User: The target is the mitochondrial pentatricopeptide repeat-containing protein At3g56030 from Arabidopsis thaliana.

Target sequence: STVNPNPTASPGRRTCVEFDNLIFKAGSSGDFEAVRRLLNSRVVNACFNTTATFKFLTNTDSYSSSLEDLRRILPQTDAGYTRKHSYETLIARLCKLGRIDDALVLINDMAIGEFGLSTCVFHPILNTLTKKNRIEEAWRVVELMRSHAIPVDVTSYNYFLTSHCYDGDVAEASRVLRKMEEEEEGVMSPDTRTYDALVLGACKSGRVEAAMAILRRMEEEGLSVLYATHAHVIGEMVESGYYALSVEFVMAYAGKDKRLDEENLGSLASKLIKRKRFKEAKMVLKEMSVRGLRMGDALREFHEKNVLQS

Starting minibinder: SRLYLLLMIEWLIIMATELIQEALEALDRGDYETARKLLDEAIELLKLALEYAKELGNEELIRLIEKLLELVEKARQAIERGDVRKARELLREAARKLLEALEELRELVKR

The two are predicted to dock like this:
Amino acid sequence: STVNPNPTASPGRRTCVEFDNLIFKAGSSGDFEAVRRLLNSRVVNACFNTTATFKFLTNTDSYSSSLEDLRRILPQTDAGYTRKHSYETLIARLCKLGRIDDALVLINDMAIGEFGLSTCVFHPILNTLTKKNRIEEAWRVVELMRSHAIPVDVTSYNYFLTSHCYDGDVAEASRVLRKMEEEEEGVMSPDTRTYDALVLGACKSGRVEAAMAILRRMEEEGLSVLYATHAHVIGEMVESGYYALSVEFVMAYAGKDKRLDEENLGSLASKLIKRKRFKEAKMVLKEMSVRGLRMGDALREFHEKNVLQS
Amino acid sequence: SRLYLLLMIEWLIIMATELIQEALEALDRGDYETARKLLDEAIELLKLALEYAKELGNEELIRLIEKLLELVEKARQAIERGDVRKARELLREAARKLLEALEELRELVKR
């Protein structure tokens, strides 16, 4: 046990995946003392919880007392980062499972225990509620944040903004932006996610040229444009029948991340094939081949039959 | 900081610009019903933009958006009367004014 614990090749040092696997096994077998020890140990070993850490918790688990056991042991984890991050991760897991009321019980547990509530534990709750169009409930969570003197940040408001923009609801998006403007100046500035929501809103309104104008403004200001934001525009171009433009657009923005390029070009090719736009699809597949981008099985088959054999 | 108001006005103006360009294209192909519907939507966006410009308190932007509304409303009326030539003239002028409004917004952000 005097083994070199780091990191370059430390014997006995575990990866985050290995810790998650150990926690999965312990939690699945009901050994919550082991779960507690592993949560403490992983932080000591410079490993942080991941989205997989509480994967043993499910909605269909006949070993259904798992949440109650977790509620018992989390206060017993090491104070500070370990406990706080374990609560954050568990809250996020519960939100993924759709168990919002249970996530709020954990918020209350943290408040009663004085375990360091902060804005970030509320983010997955707000994200889940807004994505499910449970907007009134999401605003009640904002009121809960305020009752605990927890600041409502740009990220929190962006969840509301994105939801309204997805629905094409300009009036409600405007109300969110007004609330953001009313917050303390200098602390809350529009960020890349704010612009992403506005691109999405233009796209959902069927306004492709407007979406592109916002993207150009982002670039002029030196803001980093997300691949997800490009995906909004690509999707709307196809929906609106701008097939040649969609090919030109995806080519202009490709080249920075090979995996994400594979997703965007592949998705576009698939959409064009579904729409029977074979000429445009062939152009995309040829470009994927030239750039060395991987294709899924269906696209590869289409490419071999329709592009390479001619 | 008034950054959110500026962003909102710009967003609305950009969308209104596209609607007006599409309306012009609809007039070119003789689809007057589509042109009228696109102008109705542009008017709604411009009214909201005007509301925010008034809250911002920029007199030049307010004047520009008020003129834009006048032009688009008159163009819609011209379409209803069958005066397509007048409608096109009014919409081209509105498109020019929209570009002026966007330039004014850009200057405000830089300040």

Model: All structures and outcomes here are computed predictions about the interface, not measurements.

User: What does Met15Val do in the binder's first helix?

Model: The design is predicted to bind far worse than the start. Met15 lies against the target's Ala202 and Arg207, but with valine the model cannot place the binder reliably. A short, branched side chain may lack the necessary reach.

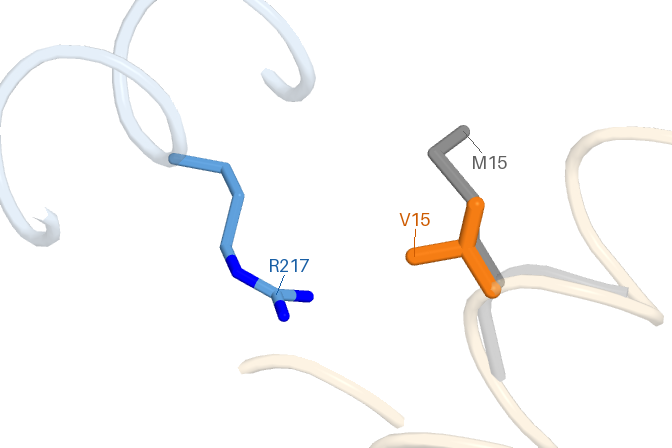
Met15Val with target Arg217, the old binder overlaid on the new pose, showing the old side chain in gray, the new in orange and the target in blue. The close-ups each come from a single predicted structure, whose polar contacts are dashed; some don't hold up in repeat predictions, and the text doesn't count them.

User: And Met8Phe, in the same helix?

Model: It slightly underperforms the start in silico. Like methionine, phenylalanine touches the target's Ser174 and Leu177, so the ring adds bulk without finding new partners. Elsewhere, binder Arg106 loses its salt bridge to target Glu220, which may contribute.

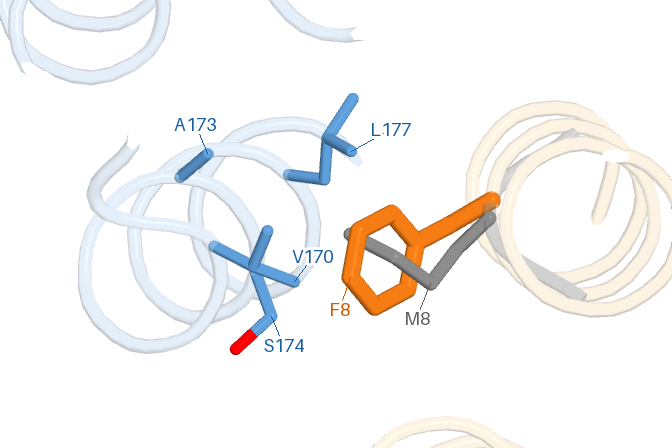
Met8Phe with target Val170, Ala173, Ser174 and Leu177.

User: What about Met15Phe?

Model: By the model, this design is far less likely to bind than the start. No dependable pose emerges, so the ring's contacts are unknown. Hydrophobicity alone seems insufficient here, and methionine's slender, flexible shape may matter.

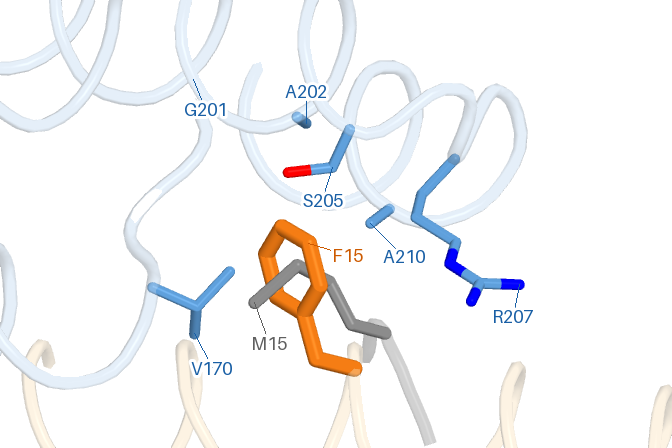
Met15Phe with target Val170, Gly201, Ala202, Ser205, Arg207 and Ala210.

User: How does Ser1Asn fare, at the binder's N-terminus?

Model: It is expected to be a much weaker binder than the start. Ser1 sits in a loop and only grazes target Glu181, yet asparagine leaves the binder's placement uncertain. The contacts do not explain this.

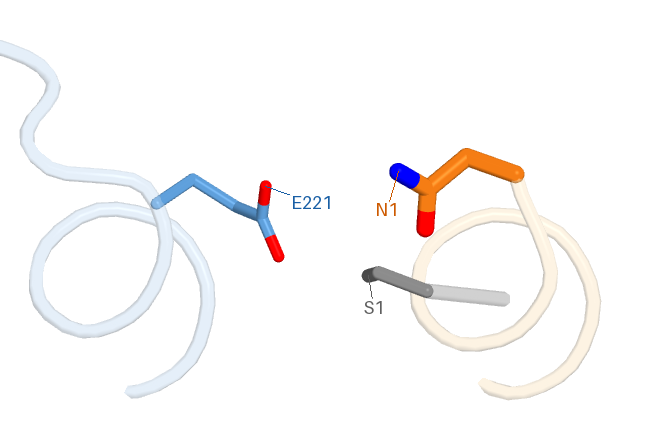
Ser1Asn with target Glu221, the old binder overlaid on the new pose.

User: What happens with Met8Leu?

Model: This design is predicted to bind better than the start and becomes the current lead. Leucine keeps methionine's contacts with Ser174 and Leu177 on a target helix, while binder Met15 now also reaches target Val170. Being less flexible than methionine and smaller than phenylalanine, leucine may settle more readily into this spot.

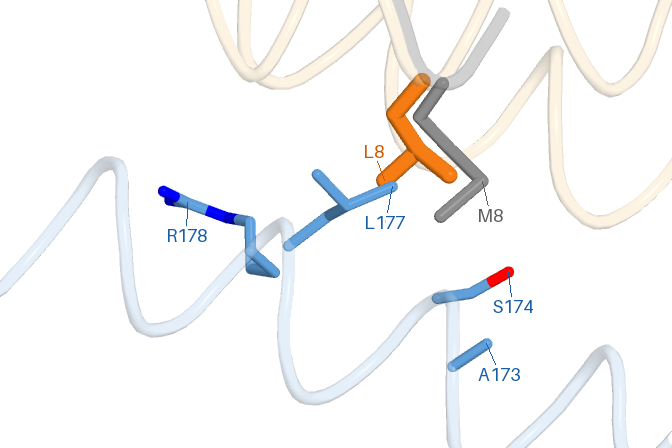
Met8Leu with target Ala173, Ser174, Leu177 and Arg178.

User: From that lead, what does Leu8Pro do?

Model: It underperforms the current lead by a wide margin in silico. Leucine's packing against target Ser174 and Leu177 gives way to an unreliable pose. Proline lacks the backbone hydrogen that a helix needs, so it probably distorts the binder's first helix.

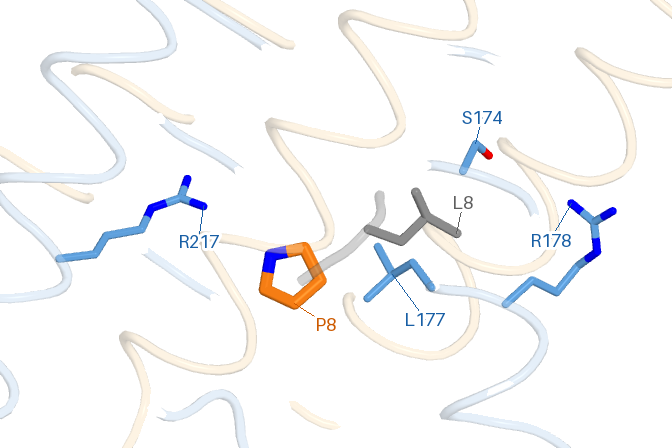
Leu8Pro with target Ser174, Leu177, Arg178 and Arg217.

User: And Met15Ser?

Model: Predicted binding is far worse than for the current lead. There, Met15 touches the target's Val170, Ala202, Arg207 and Ala210; with serine, the model finds no convincing arrangement. A small polar group presumably cannot fill this largely nonpolar space, which fits with valine and phenylalanine also being poor substitutes for a long, flexible chain.

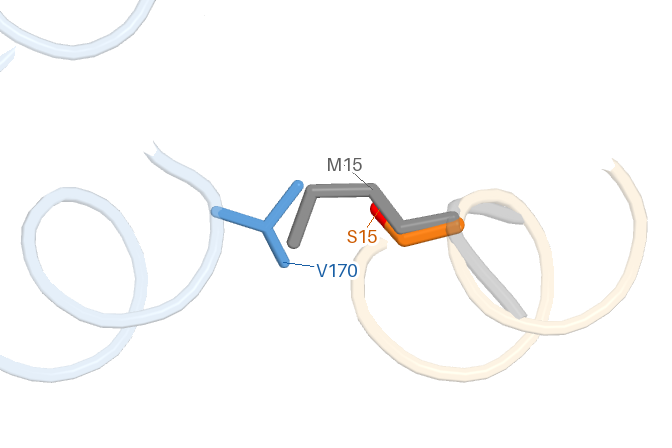
Met15Ser with target Val170, the old binder overlaid on the new pose.

User: What about Trp11Leu, also in the first helix?

Model: The model makes this design far less likely to bind than the current lead. Trp11 nestles among the target's Cys165, Val170, Ala173, Leu198, Gly201 and Ile214, and hydrogen-bonds to the backbone of Leu198. Leucine has neither the broad ring nor its hydrogen-bond donor, which may be why no trustworthy pose remains.

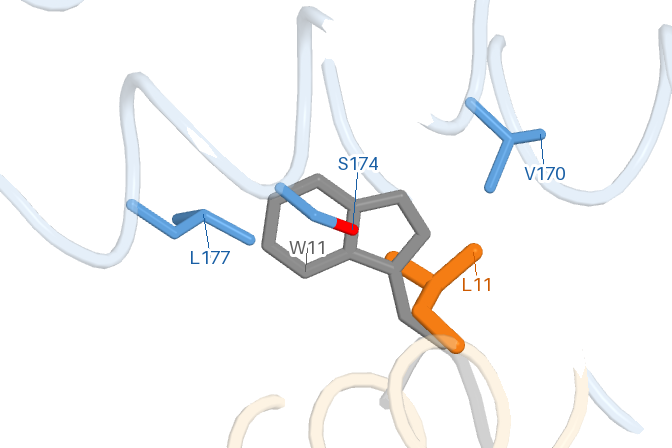
Trp11Leu with target Val170, Ser174 and Leu177, the old binder overlaid on the new pose.

User: What does Val109Asp do in the binder's fourth helix?

Model: The design is expected to be a much stronger binder and takes over as the current lead, keeping Leu8. Valine only brushes target Arg217, whereas aspartate forms a salt bridge with it. That pairing apparently outweighs any repulsion from target Glu221 nearby. Binder Leu48 also gains contact with target Ala171, and the backbone of binder Leu3 hydrogen-bonds to target Glu181.

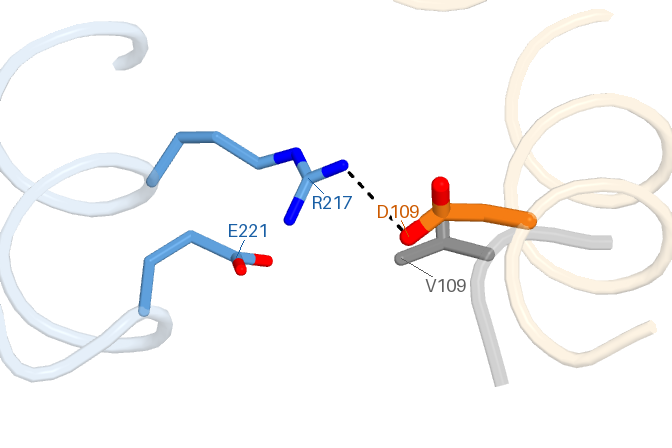
Val109Asp with target Arg217 and Glu221.

User: How do Leu3Gln and Leu8Asn fare together in the first helix?

Model: The pair is predicted to bind worse than the current lead. Gln3 stays against target Pro190 and hydrogen-bonds to Ser189 in the same loop, but loses the backbone bond to target Glu181. Asn8 keeps leucine's neighbours and adds hydrogen bonds to target Ser174, while binder Met15 loses touch with target Arg207 and Ala210. The new polar bonds may not repay the lost packing, though this design alone cannot separate the two mutations.

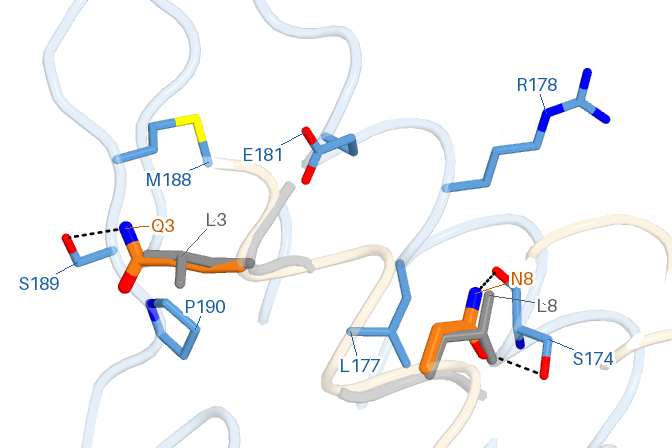
Leu3Gln and Leu8Asn with target Ser174, Leu177, Arg178, Glu181, Met188, Ser189 and Pro190.

User: And Leu3Gln alone?

Model: It performs about the same in silico, so the current lead stays. Glutamine again trades the backbone bond to target Glu181 for a hydrogen bond to target Ser189. This points to Leu8Asn as the likely liability in the pair, perhaps because a polar amide suits target Leu177 less well than leucine does.

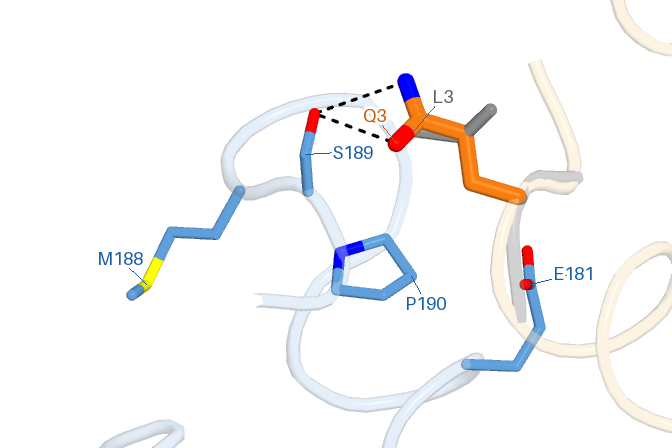
Leu3Gln with target Glu181, Met188, Ser189 and Pro190.

User: What about Leu3Arg with Ile14Leu, both in the first helix?

Model: This design is slightly more likely to bind, by the model, and becomes the current lead. Arg3 retains the contacts with target Glu181 and Pro190, gives up packing against Ser189, and forms a salt bridge with Glu221, the target acid near binder Asp109. Leu14 keeps isoleucine's contacts with target Ala210 and Ala213 and adds Ile214. The charge pairing, the extra nonpolar contact or both could account for the small gain.

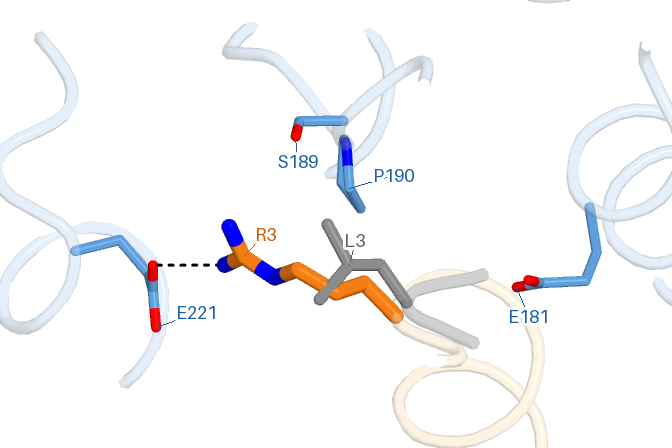
Leu3Arg with target Glu181, Ser189, Pro190 and Glu221.

User: What happens with Leu7Trp in the first helix plus Asp109Glu?

Model: The result is expected to be a far weaker binder than the current lead. Leu7 rests on the target's Pro190, Tyr195 and Leu198. Tryptophan hydrogen-bonds to Tyr195 but leaves the other two, lying against target Arg217 and Glu221 instead. Glu109 preserves the salt bridge to Arg217, while binder Arg2 and Arg3 lose their bonds to target Glu181. The bulky ring may displace the start of the helix, but neither mutation is tested alone.

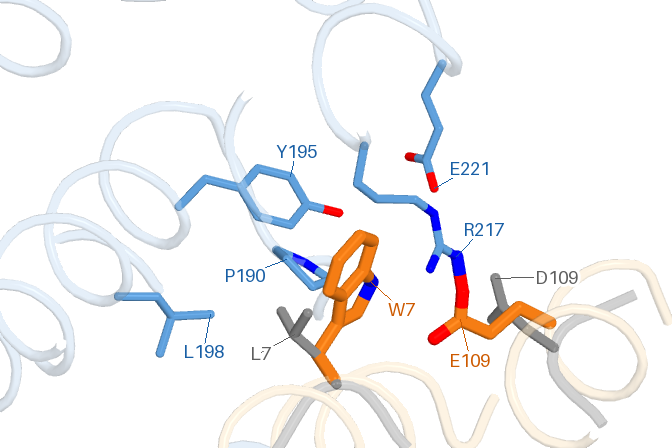
Leu7Trp and Asp109Glu with target Pro190, Tyr195, Leu198, Arg217 and Glu221.

User: And Tyr52Gln, in the binder's second helix?

Model: Predicted binding is essentially unchanged, and the current lead keeps its tyrosine. Tyr52 leans on target Ser174 and Arg178, whereas glutamine touches only Arg178 but hydrogen-bonds to it. The new bond may roughly offset the lost packing.

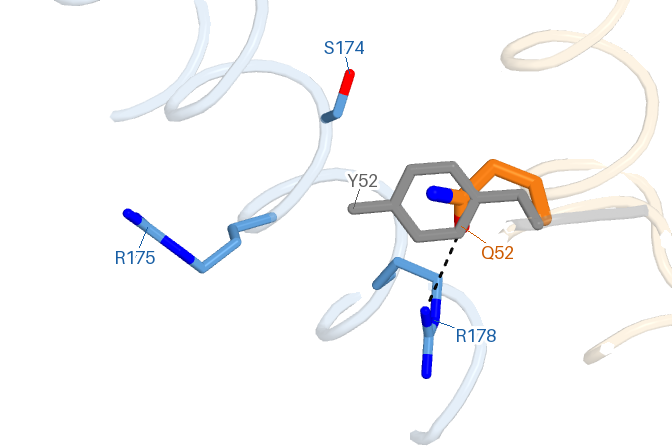
Tyr52Gln with target Ser174, Arg175 and Arg178.

User: Which design is best overall?

Model: The one carrying Leu3Arg, Met8Leu, Ile14Leu and Val109Asp. It is predicted to bind far better than the start, and its interface is modelled with confidence.

Final sequence: SRRYLLLLIEWLILMATELIQEALEALDRGDYETARKLLDEAIELLKLALEYAKELGNEELIRLIEKLLELVEKARQAIERGDVRKARELLREAARKLLEALEELRELDKR

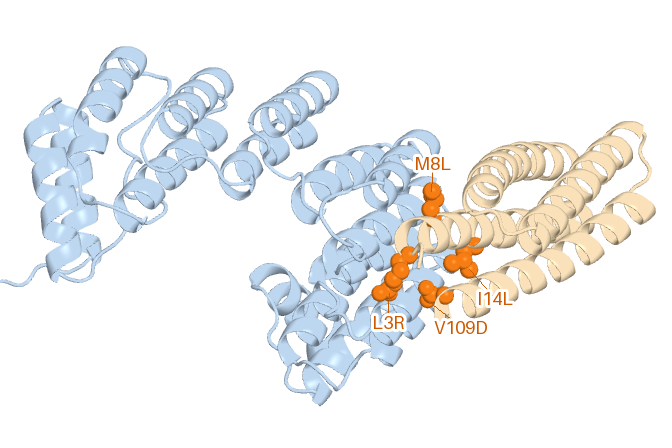
The final complex, with the target in pale blue, the binder in pale orange and side chains that differ from the start as orange spheres.

User: What does this target want from a binder?

Model: The predictions favor a nonpolar face on the binder's first helix: tryptophan at 11, flexible methionine at 15, and medium-sized aliphatic side chains at 7, 8 and 14, with leucine the best of those tried at 8.

Around that face, they favor complementary charges. The clearest case is binder Asp109 opposite target Arg217. Binder Arg2, Arg3, Glu22 and Glu55 also pair with target Glu181, Glu221, Arg207 and Arg178, respectively, though their separate contributions are untested. Binder positions 3 and 52 tolerate glutamine.

The predictions argue against shrinking Trp11, replacing Met15, putting proline or probably asparagine at 8, combining Leu7Trp with Asp109Glu and, for unclear reasons, Ser1Asn. Extra hydrogen bonds bring no predicted gain in the designs that give up nonpolar packing for them.